A glutamate on the side of a helix marked the middle of this site on FadA, an adhesion protein from an unclassified Fusobacterium. An arginine lay one turn to one side of it, and a valine, a leucine and several polar residues ran along the helix on the other. The binder was a 117-residue nanobody, which a script altered in successive trials, each building on the current lead. All structures and outcomes here were computed rather than measured, with each mutation judged by how a model rated the predicted interface.

Target sequence: MKKVLVVLFATLLVSQVYASQDITAEFQDLDAQYQQLVNEENARFEEEKVNCQLAEQKIVQLNEAIATVKEKIANASIERENRYFKDDFDALTKKYKEYLGKLEQSLAVNEGIVSDFQKISAVRGNQN

Starting nanobody: QVQLQESGGGLVQAGGSLRLSCKASGITLSKYQMTWYRQAPGKERELVALIQPDGSAQTVDSVKGRFTISRDNVQNTVYLEMNNLKPEDTAVYYCNARILGKRDDYWGQGTQVTVSS

Predicted complex (target, then binder):
């Protein structure tokens, strides 16, 4: 039954050519190439899904760290002139500000990873 | 030429441990995302663990807490430490390398892990 339908379809498409083993073998080879490409695409999508999940976890941790560092900087600034070790506190605050810059850069990178994956995921019709 | 070579597989009893290695040549591993996949007979290849160039890593839920991926940039090698192995972990394990945003990747030939009950 299925063999008859496939042969009839192939015969209708190539009326000038026999339904030969060469034509059948060519279809089977193309089908194998198509399936291989689908498998590779799916494997790549799974990798990028994991990368997005990692980025989402990093964003949560980065936002918590950023809020904490901003609080430390603000607290160090409030009574600067009333401190015995104000030069030491100023030096530490500079280090916090440098660290904050690194955190904000990492946040932007990870937000980009999530955004890029959301675009790809939307194209696949929500098969995440 | 680029080559990834897995090693450290074998037969182990349930509850045992193995450490898989994937040694790279022809590429600088620290620039690559490295992934361990596994494939059991009759199943599709599935992701097991991934480590990014910055050292961030993740394992899939089925092996979380039991498997750890790590990297040694001096030896140009990525590892999969597998603890508390179960018969369900029986598969051929493959190492994969990819630069983020590139299509091309590199695969090892795989190493067999067999966990007996």
């Amino acid at each position: 039954m299925k063999k008859v339908l496939v042969v009839l379809f192939a015969t209708l498409l190539v009326s000038q050519v026999y339904a030969s083993q060469d034509i059948t073998a060519e279809f089977q080879d193309l089908d194998a190439q198509y399936q291989q490409l689908v498998n590779e695409e799916n494997a790549r999508f799974e990798e990028e899904k994991v990368n997005c999940q990692l980025a989402e976890q990093k964003i949560v941790q980065l936002n918590e760290a950023i809020a904490t560092v901003k609080e430390k900087i603000a607290n160090a600034s409030i009574e600067r002139e009333n401190r015995y070790f104000k030069d030491d506190f100023d030096a530490l605050t500079k280090k916090y500000k440098e660290y904050l810059g690194k955190l904000e850069q990492s946040l932007a990178v990870n937000e980009g990873i999530v955004s890029d994956f959301q675009k790809i995921s939307a194209v696949r019709g929500n098969q995440n | 030429q680029v080559q990834l070579q897995e090693s450290g597989g074998g037969l182990v009893q349930a509850g045992g441990s193995l450490r898989l290695s994937c040694k790279a040549s022809g590429i600088t591993l620290s620039k690559y995302q490295m992934t361990w996949y596994r494939q059991a007979p009759g199943k599709e290849r599935e992701l097991v663990a991934l480590i990014q160039p910055d050292g961030s890593a993740q394992t899939v839920d089925s092996v979380k807490g039991r498997f750890t991926i790590s990297r040694d940039n001096v030896q140009n090698t990525v590892y999969l430490e597998m603890n508390n192995l179960k018969p369900e972990d029986t598969a051929v394990y493959y190492c994969n390398a990819r630069i983020l945003g590139k299509r091309d990747d590199y695969w090892g030939q795989g190493t067999q892990v067999t966990v007996s009950s």

Residues are numbered sequentially along each chain, not by an antibody scheme. In the starting model, FadA's Glu47 formed hydrogen bonds with the nanobody's Gln33 and Tyr37 and a salt bridge with its Arg98. The nanobody's CDR2 loop lay over the target's Val50, Leu54 and Lys58, while CDR3 met Arg44.

## Trial 1: position 52

With histidine in place of Gln52 in CDR2, the design ranked worse. The glutamine had hydrogen-bonded to FadA's Asn51 and Lys58 while resting against Leu54. The variant could not be placed with confidence, so its contacts were unknown. A shorter, stiffer imidazole may have been unable to reproduce the bonds of the flexible amide.

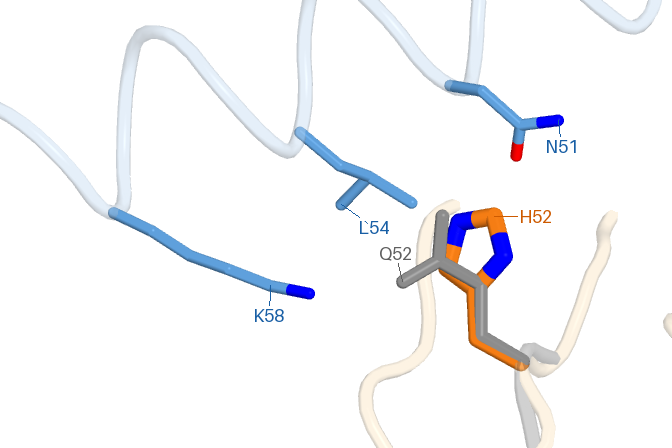
Histidine in place of Gln52, overlaid on the earlier pose near FadA's Asn51, Leu54 and Lys58, with the old side chain gray, the new one orange and target residues blue. These views use one predicted model apiece and draw its polar contacts as dashes; the text counts only contacts that most of the models share.

## Trial 2: positions 35 and 100

Leucine in place of Thr35 in CDR1, together with tyrosine in place of Leu100 in CDR3, reduced predicted binding. Both original residues had been marginal, with Thr35 grazing the target's Glu47 and Leu100 grazing Asn51. No reliable pose emerged. Both replacements added bulk and might have crowded the interface, but their effects could not be separated.

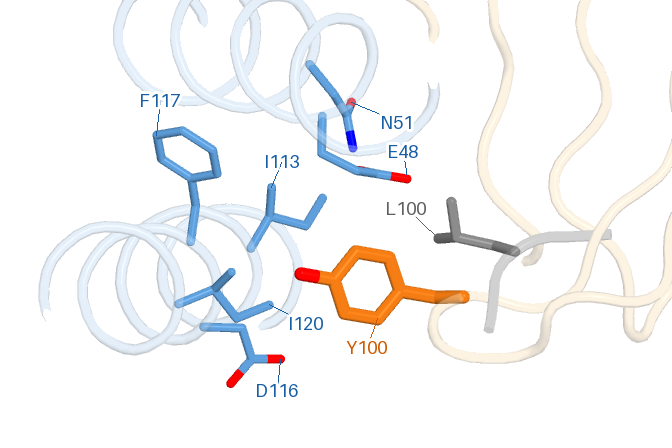
Tyrosine in place of Leu100, with target residues including Glu48, Asn51, Ile113 and Phe117.

## Trial 3: position 100

Phenylalanine in place of Leu100, this time as a single mutation, ranked worse. The model gave no trustworthy arrangement of the complex. Leucine's faint contact with FadA's Asn51 offered little to lose, so the contacts did not explain the drop. One possibility, consistent with the tyrosine trial, was that an aromatic ring fitted poorly here.

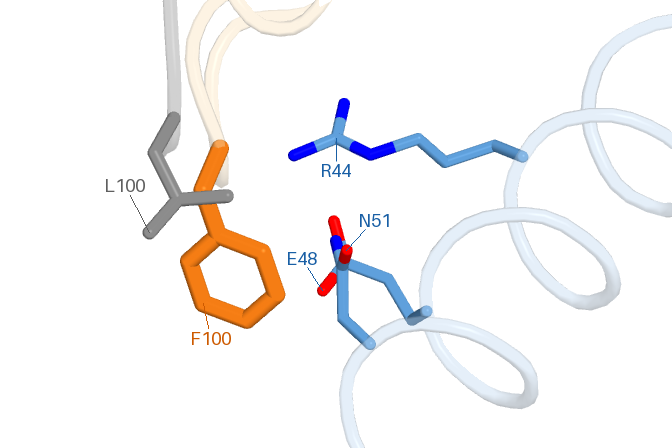
Phenylalanine in place of Leu100, overlaid on the earlier pose beside FadA's Arg44, Glu48 and Asn51.

## Trial 4: position 56

Predicted binding fell with glutamate in place of Ser56 in CDR2. The serine had hydrogen-bonded to the target's Lys58, and a glutamate could in principle have made that a salt bridge, but the variant's pose was too uncertain to interpret. The nanobody's Asp54 already paired with that lysine, and a longer acidic side chain close by may have crowded the loop.

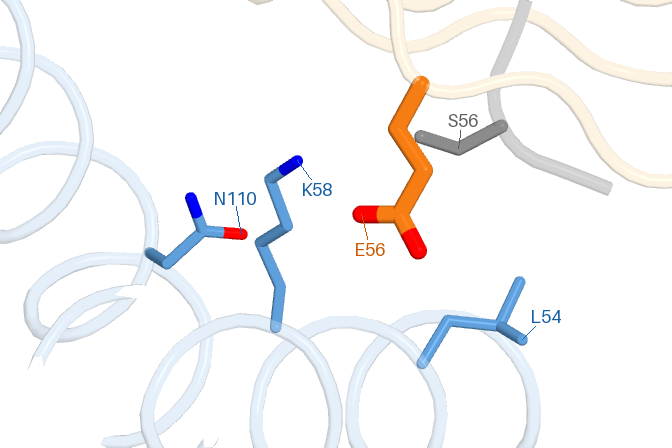
Glutamate in place of Ser56, with FadA's Leu54, Lys58 and Asn110.

## Trial 5: positions 96 and 98

A variant with aspartate in place of Asn96 and glutamine in place of Arg98, both in CDR3, ranked below the lead. Asn96 had made no lasting contact with the target. Arg98 had formed a salt bridge with FadA's Glu47 and lain against Arg44, despite their like charges. The variant had no dependable pose. Removing a positive charge and adding a negative one plausibly made the loop a poorer partner for Glu47, though neither mutation could be blamed alone.

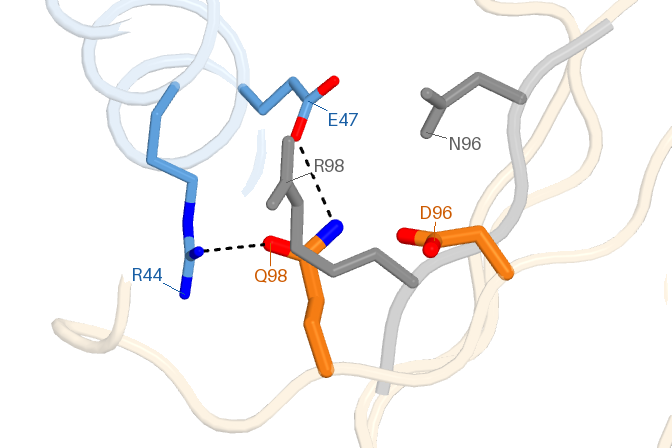
Aspartate in place of Asn96 and glutamine in place of Arg98, with FadA's Arg44 and Glu47.

## Trial 6: position 50

Proline in place of Leu50 in CDR2 left predicted binding essentially unchanged. Leucine had packed against the target's Val50, whereas proline met Leu54 in a shifted pose. The nanobody's Gln52 gained contact with FadA's Val109, its Ser56 bonded to Ser106, and its Gln58 lay against Lys58. In exchange, the hydrogen bonds from Gln33 to the target's Glu47 and from Gln52 to Asn51 disappeared, as did Leu47's packing on Glu47. Gains and losses apparently balanced, and the starting design remained the lead.

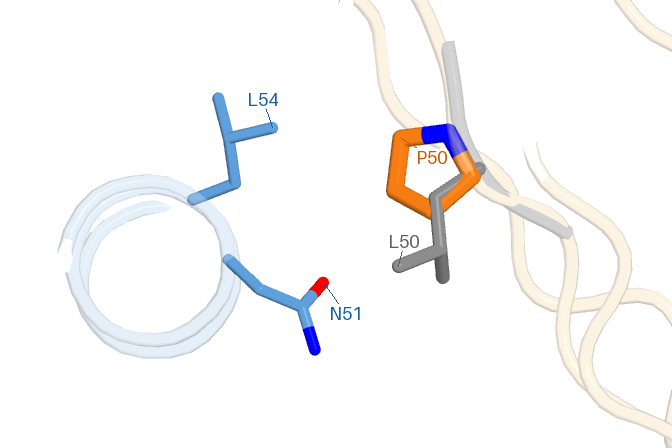
Proline in place of Leu50 near FadA's Asn51 and Leu54, with the old binder overlaid on the new pose.

## Trial 7: positions 98 and 100

Combining leucine in place of Arg98 with phenylalanine in place of Leu100 gave a design that ranked worse. The model could not settle on a pose. Leucine had no charge with which to keep the salt bridge to FadA's Glu47, but the phenylalanine near Asn51 had already lowered the ranking by itself, so this trial said little about position 98.

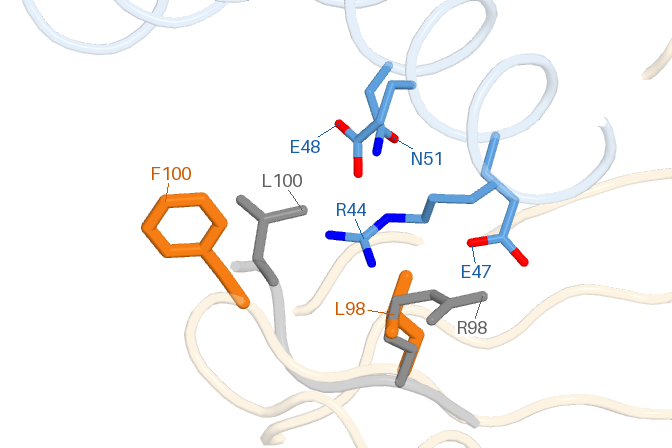
Leucine in place of Arg98 and phenylalanine in place of Leu100, overlaid on the earlier pose with FadA's Arg44, Glu47, Glu48 and Asn51.

## Trial 8: position 57

Serine in place of Ala57 in CDR2 greatly improved predicted binding, and this variant became the current lead. Old and new residues alike only brushed the target's Leu54, so direct contacts did not account for the gain. The added hydroxyl might have steadied the shape of CDR2, but that remained a guess.

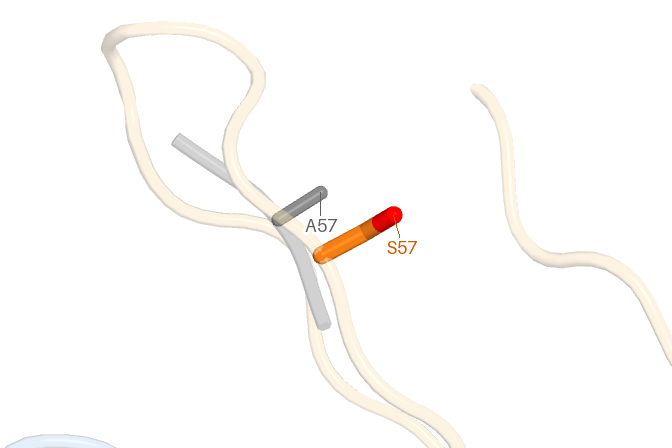
Serine in place of Ala57, with no target residue near enough to be drawn.

## Trial 9: position 105

With proline in place of Asp105 in CDR3, the design ranked better, and the mutation was kept alongside Ser57. In the preceding lead, the aspartate had formed a salt bridge with FadA's Arg44, while proline made no stable target contact. The nanobody's Arg98 also lost a salt bridge to Glu48, and its Glu44 lost contact with Asn39.

New packing appeared elsewhere, with the nanobody's Leu47 against the target's Val50, Leu50 against Glu47, and Gln58 against Leu54. Proline restricts the backbone, and a stiffer CDR3 may have let the nanobody sit more snugly along the helix.

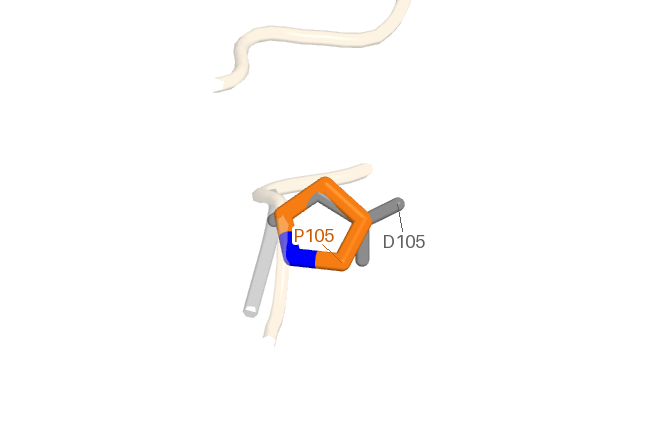
Proline in place of Asp105, with the old binder overlaid on the new pose and no target residue near enough to be drawn.

## Trial 10: position 56

Leucine in place of Ser56 reduced predicted binding relative to the current lead. The serine by then rested against FadA's Leu54. Leucine touched both Leu54 and Lys58, and the nanobody's Tyr37 gained a hydrogen bond to the backbone of Ala43. The added contacts did not explain the decline, although this result and the earlier glutamate both suggested that larger side chains suited the position poorly.

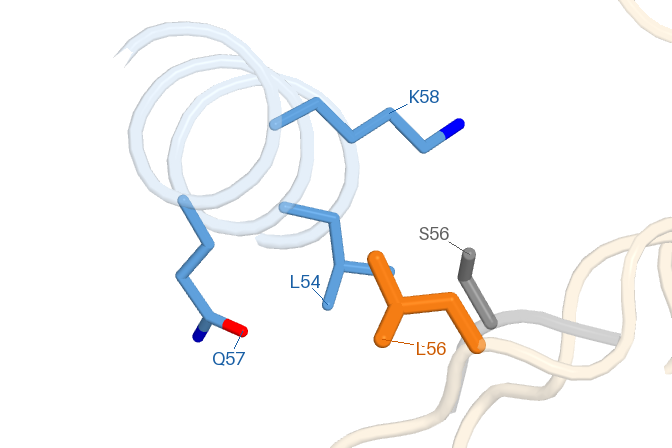
Leucine in place of Ser56, with FadA's Leu54, Gln57 and Lys58.

## Trial 11: positions 56 and 58

Alanine in place of Ser56 and leucine in place of Gln58, both in CDR2, together ranked better and were carried into the new lead. Alanine only skimmed the target's Leu54 and Lys58, where serine had packed against Leu54. The glutamine had lain on FadA's Val50 and Leu54 and hydrogen-bonded to Gln53 and Gln57. Leucine gave up those bonds and packed against Val50, Gln53 and Leu54.

In the framework, Tyr37 gained a hydrogen bond to the backbone of the target's Ala43, and Trp107 gained one to Glu40. A nonpolar side chain over the valine and leucine made chemical sense, but the improvement belonged to the pair of mutations.

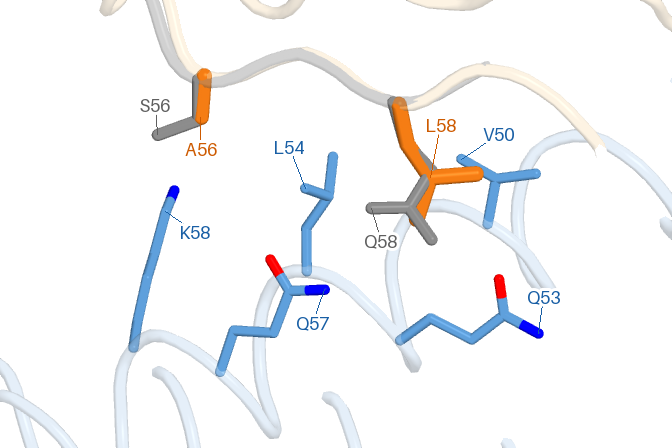
Alanine in place of Ser56 and leucine in place of Gln58, with FadA's Val50, Gln53, Leu54, Gln57 and Lys58.

## Trial 12: positions 52 and 57

Predicted binding dropped sharply with phenylalanine in place of Gln52 and threonine in place of Ser57. No credible pose was found. Phenylalanine could not supply the glutamine's hydrogen bonds to FadA's Asn51 and Lys58, which made it a natural suspect. However, threonine added a branch at a position that had proved sensitive despite scarcely reaching the target's Leu54, so either mutation could have contributed.

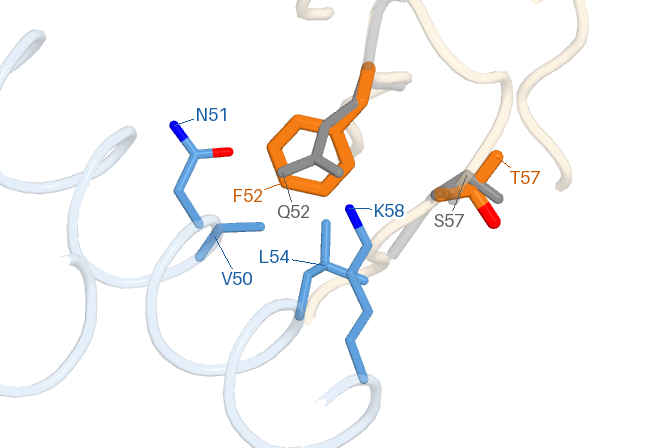
Phenylalanine in place of Gln52 and threonine in place of Ser57, overlaid on the earlier pose with FadA's Val50, Asn51, Leu54 and Lys58.

## Trial 13: position 98

Glutamate in place of Arg98 ranked far worse. The charge reversal swapped partners: arginine had paired with FadA's Glu47 and sat near the like-charged Arg44, whereas glutamate paired with Arg44 and sat near the like-charged Glu47. The nanobody's Tyr37 lost its packing and backbone hydrogen bond with Ala43, and its Leu50 came away from Glu47.

Complementing Glu47 therefore seemed to matter more than complementing Arg44, perhaps because several nanobody residues converged on that glutamate. This also fitted the earlier variants that lacked Arg98.

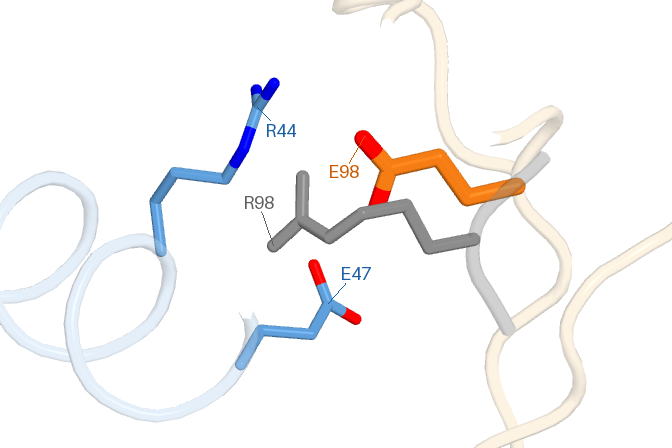
Glutamate in place of Arg98, with FadA's Arg44 and Glu47.

## Trial 14: position 58

The design with valine in place of Leu58 ranked worse. Leucine had spanned the target's Val50, Gln53 and Leu54, but the shorter valine reached only Val50. The nanobody's Ala56 moved against Leu54, and its Lys102 regained a backbone hydrogen bond with Arg44, without making up the difference. Being nonpolar was apparently not enough, and the side chain also needed length to cover the patch.

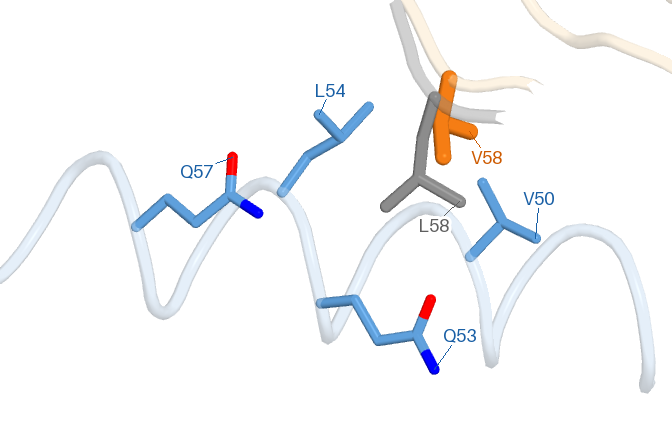
Valine in place of Leu58, with FadA's Val50, Gln53, Leu54 and Gln57.

## Trial 15: position 52

Glutamate in place of Gln52 greatly reduced predicted binding. The variant could not be positioned reliably, even though glutamate has nearly the shape of glutamine and might have attracted FadA's Lys58. Unlike the amide, a carboxylate cannot donate a hydrogen bond to Asn51, and its charge could be costly against Leu54. Taken with histidine and phenylalanine, this suggested that both glutamine's reach and its neutral amide mattered.

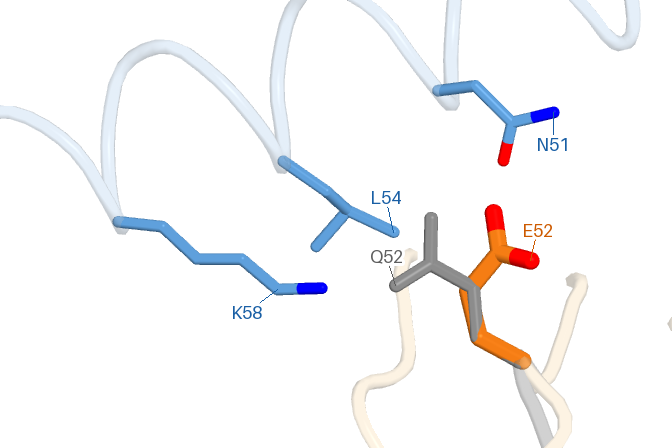
Glutamate in place of Gln52, overlaid on the earlier pose with FadA's Asn51, Leu54 and Lys58.

## The resulting design and its site

The best design was the lead from trial 11, with alanine in place of Ser56, serine in place of Ala57, leucine in place of Gln58 and proline in place of Asp105. It ranked far better than the starting nanobody, although confidence in its predicted interface was only moderate.

Final nanobody: QVQLQESGGGLVQAGGSLRLSCKASGITLSKYQMTWYRQAPGKERELVALIQPDGASLTVDSVKGRFTISRDNVQNTVYLEMNNLKPEDTAVYYCNARILGKRDPYWGQGTQVTVSS

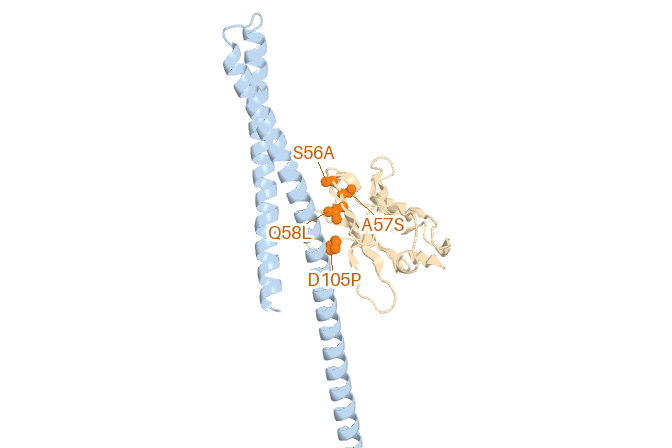
The whole final complex, with FadA pale blue, the nanobody pale orange and the side chains that differ from the start as orange spheres.

The predictions favored a binder that surrounded FadA's Glu47 with a positive charge and hydrogen-bond donors, supplied by Arg98, Gln33 and Tyr37. Along the helix, they favored a neutral amide at nanobody position 52 to link the target's Asn51 and Lys58, and leucine at position 58 to cover Val50, Gln53 and Leu54. The nanobody's Leu47 and Leu50 added packing around Val50, while Asp54 paired with Lys58 and Trp107 bonded to Glu40. Of these supporting residues only Leu50 was varied, and proline there shifted the pose without a gain.

At the margins, the predictions favored a small residue at nanobody position 56, serine at 57 and proline at 105, the last two for reasons that were probably indirect. They argued against replacing Gln52 or Arg98, shortening Leu58, enlarging position 56 or putting an aromatic ring at 100. Acidic side chains introduced near the target's Arg44 or Lys58 consistently ranked worse, so a nearby opposite charge was not by itself a good reason for a mutation.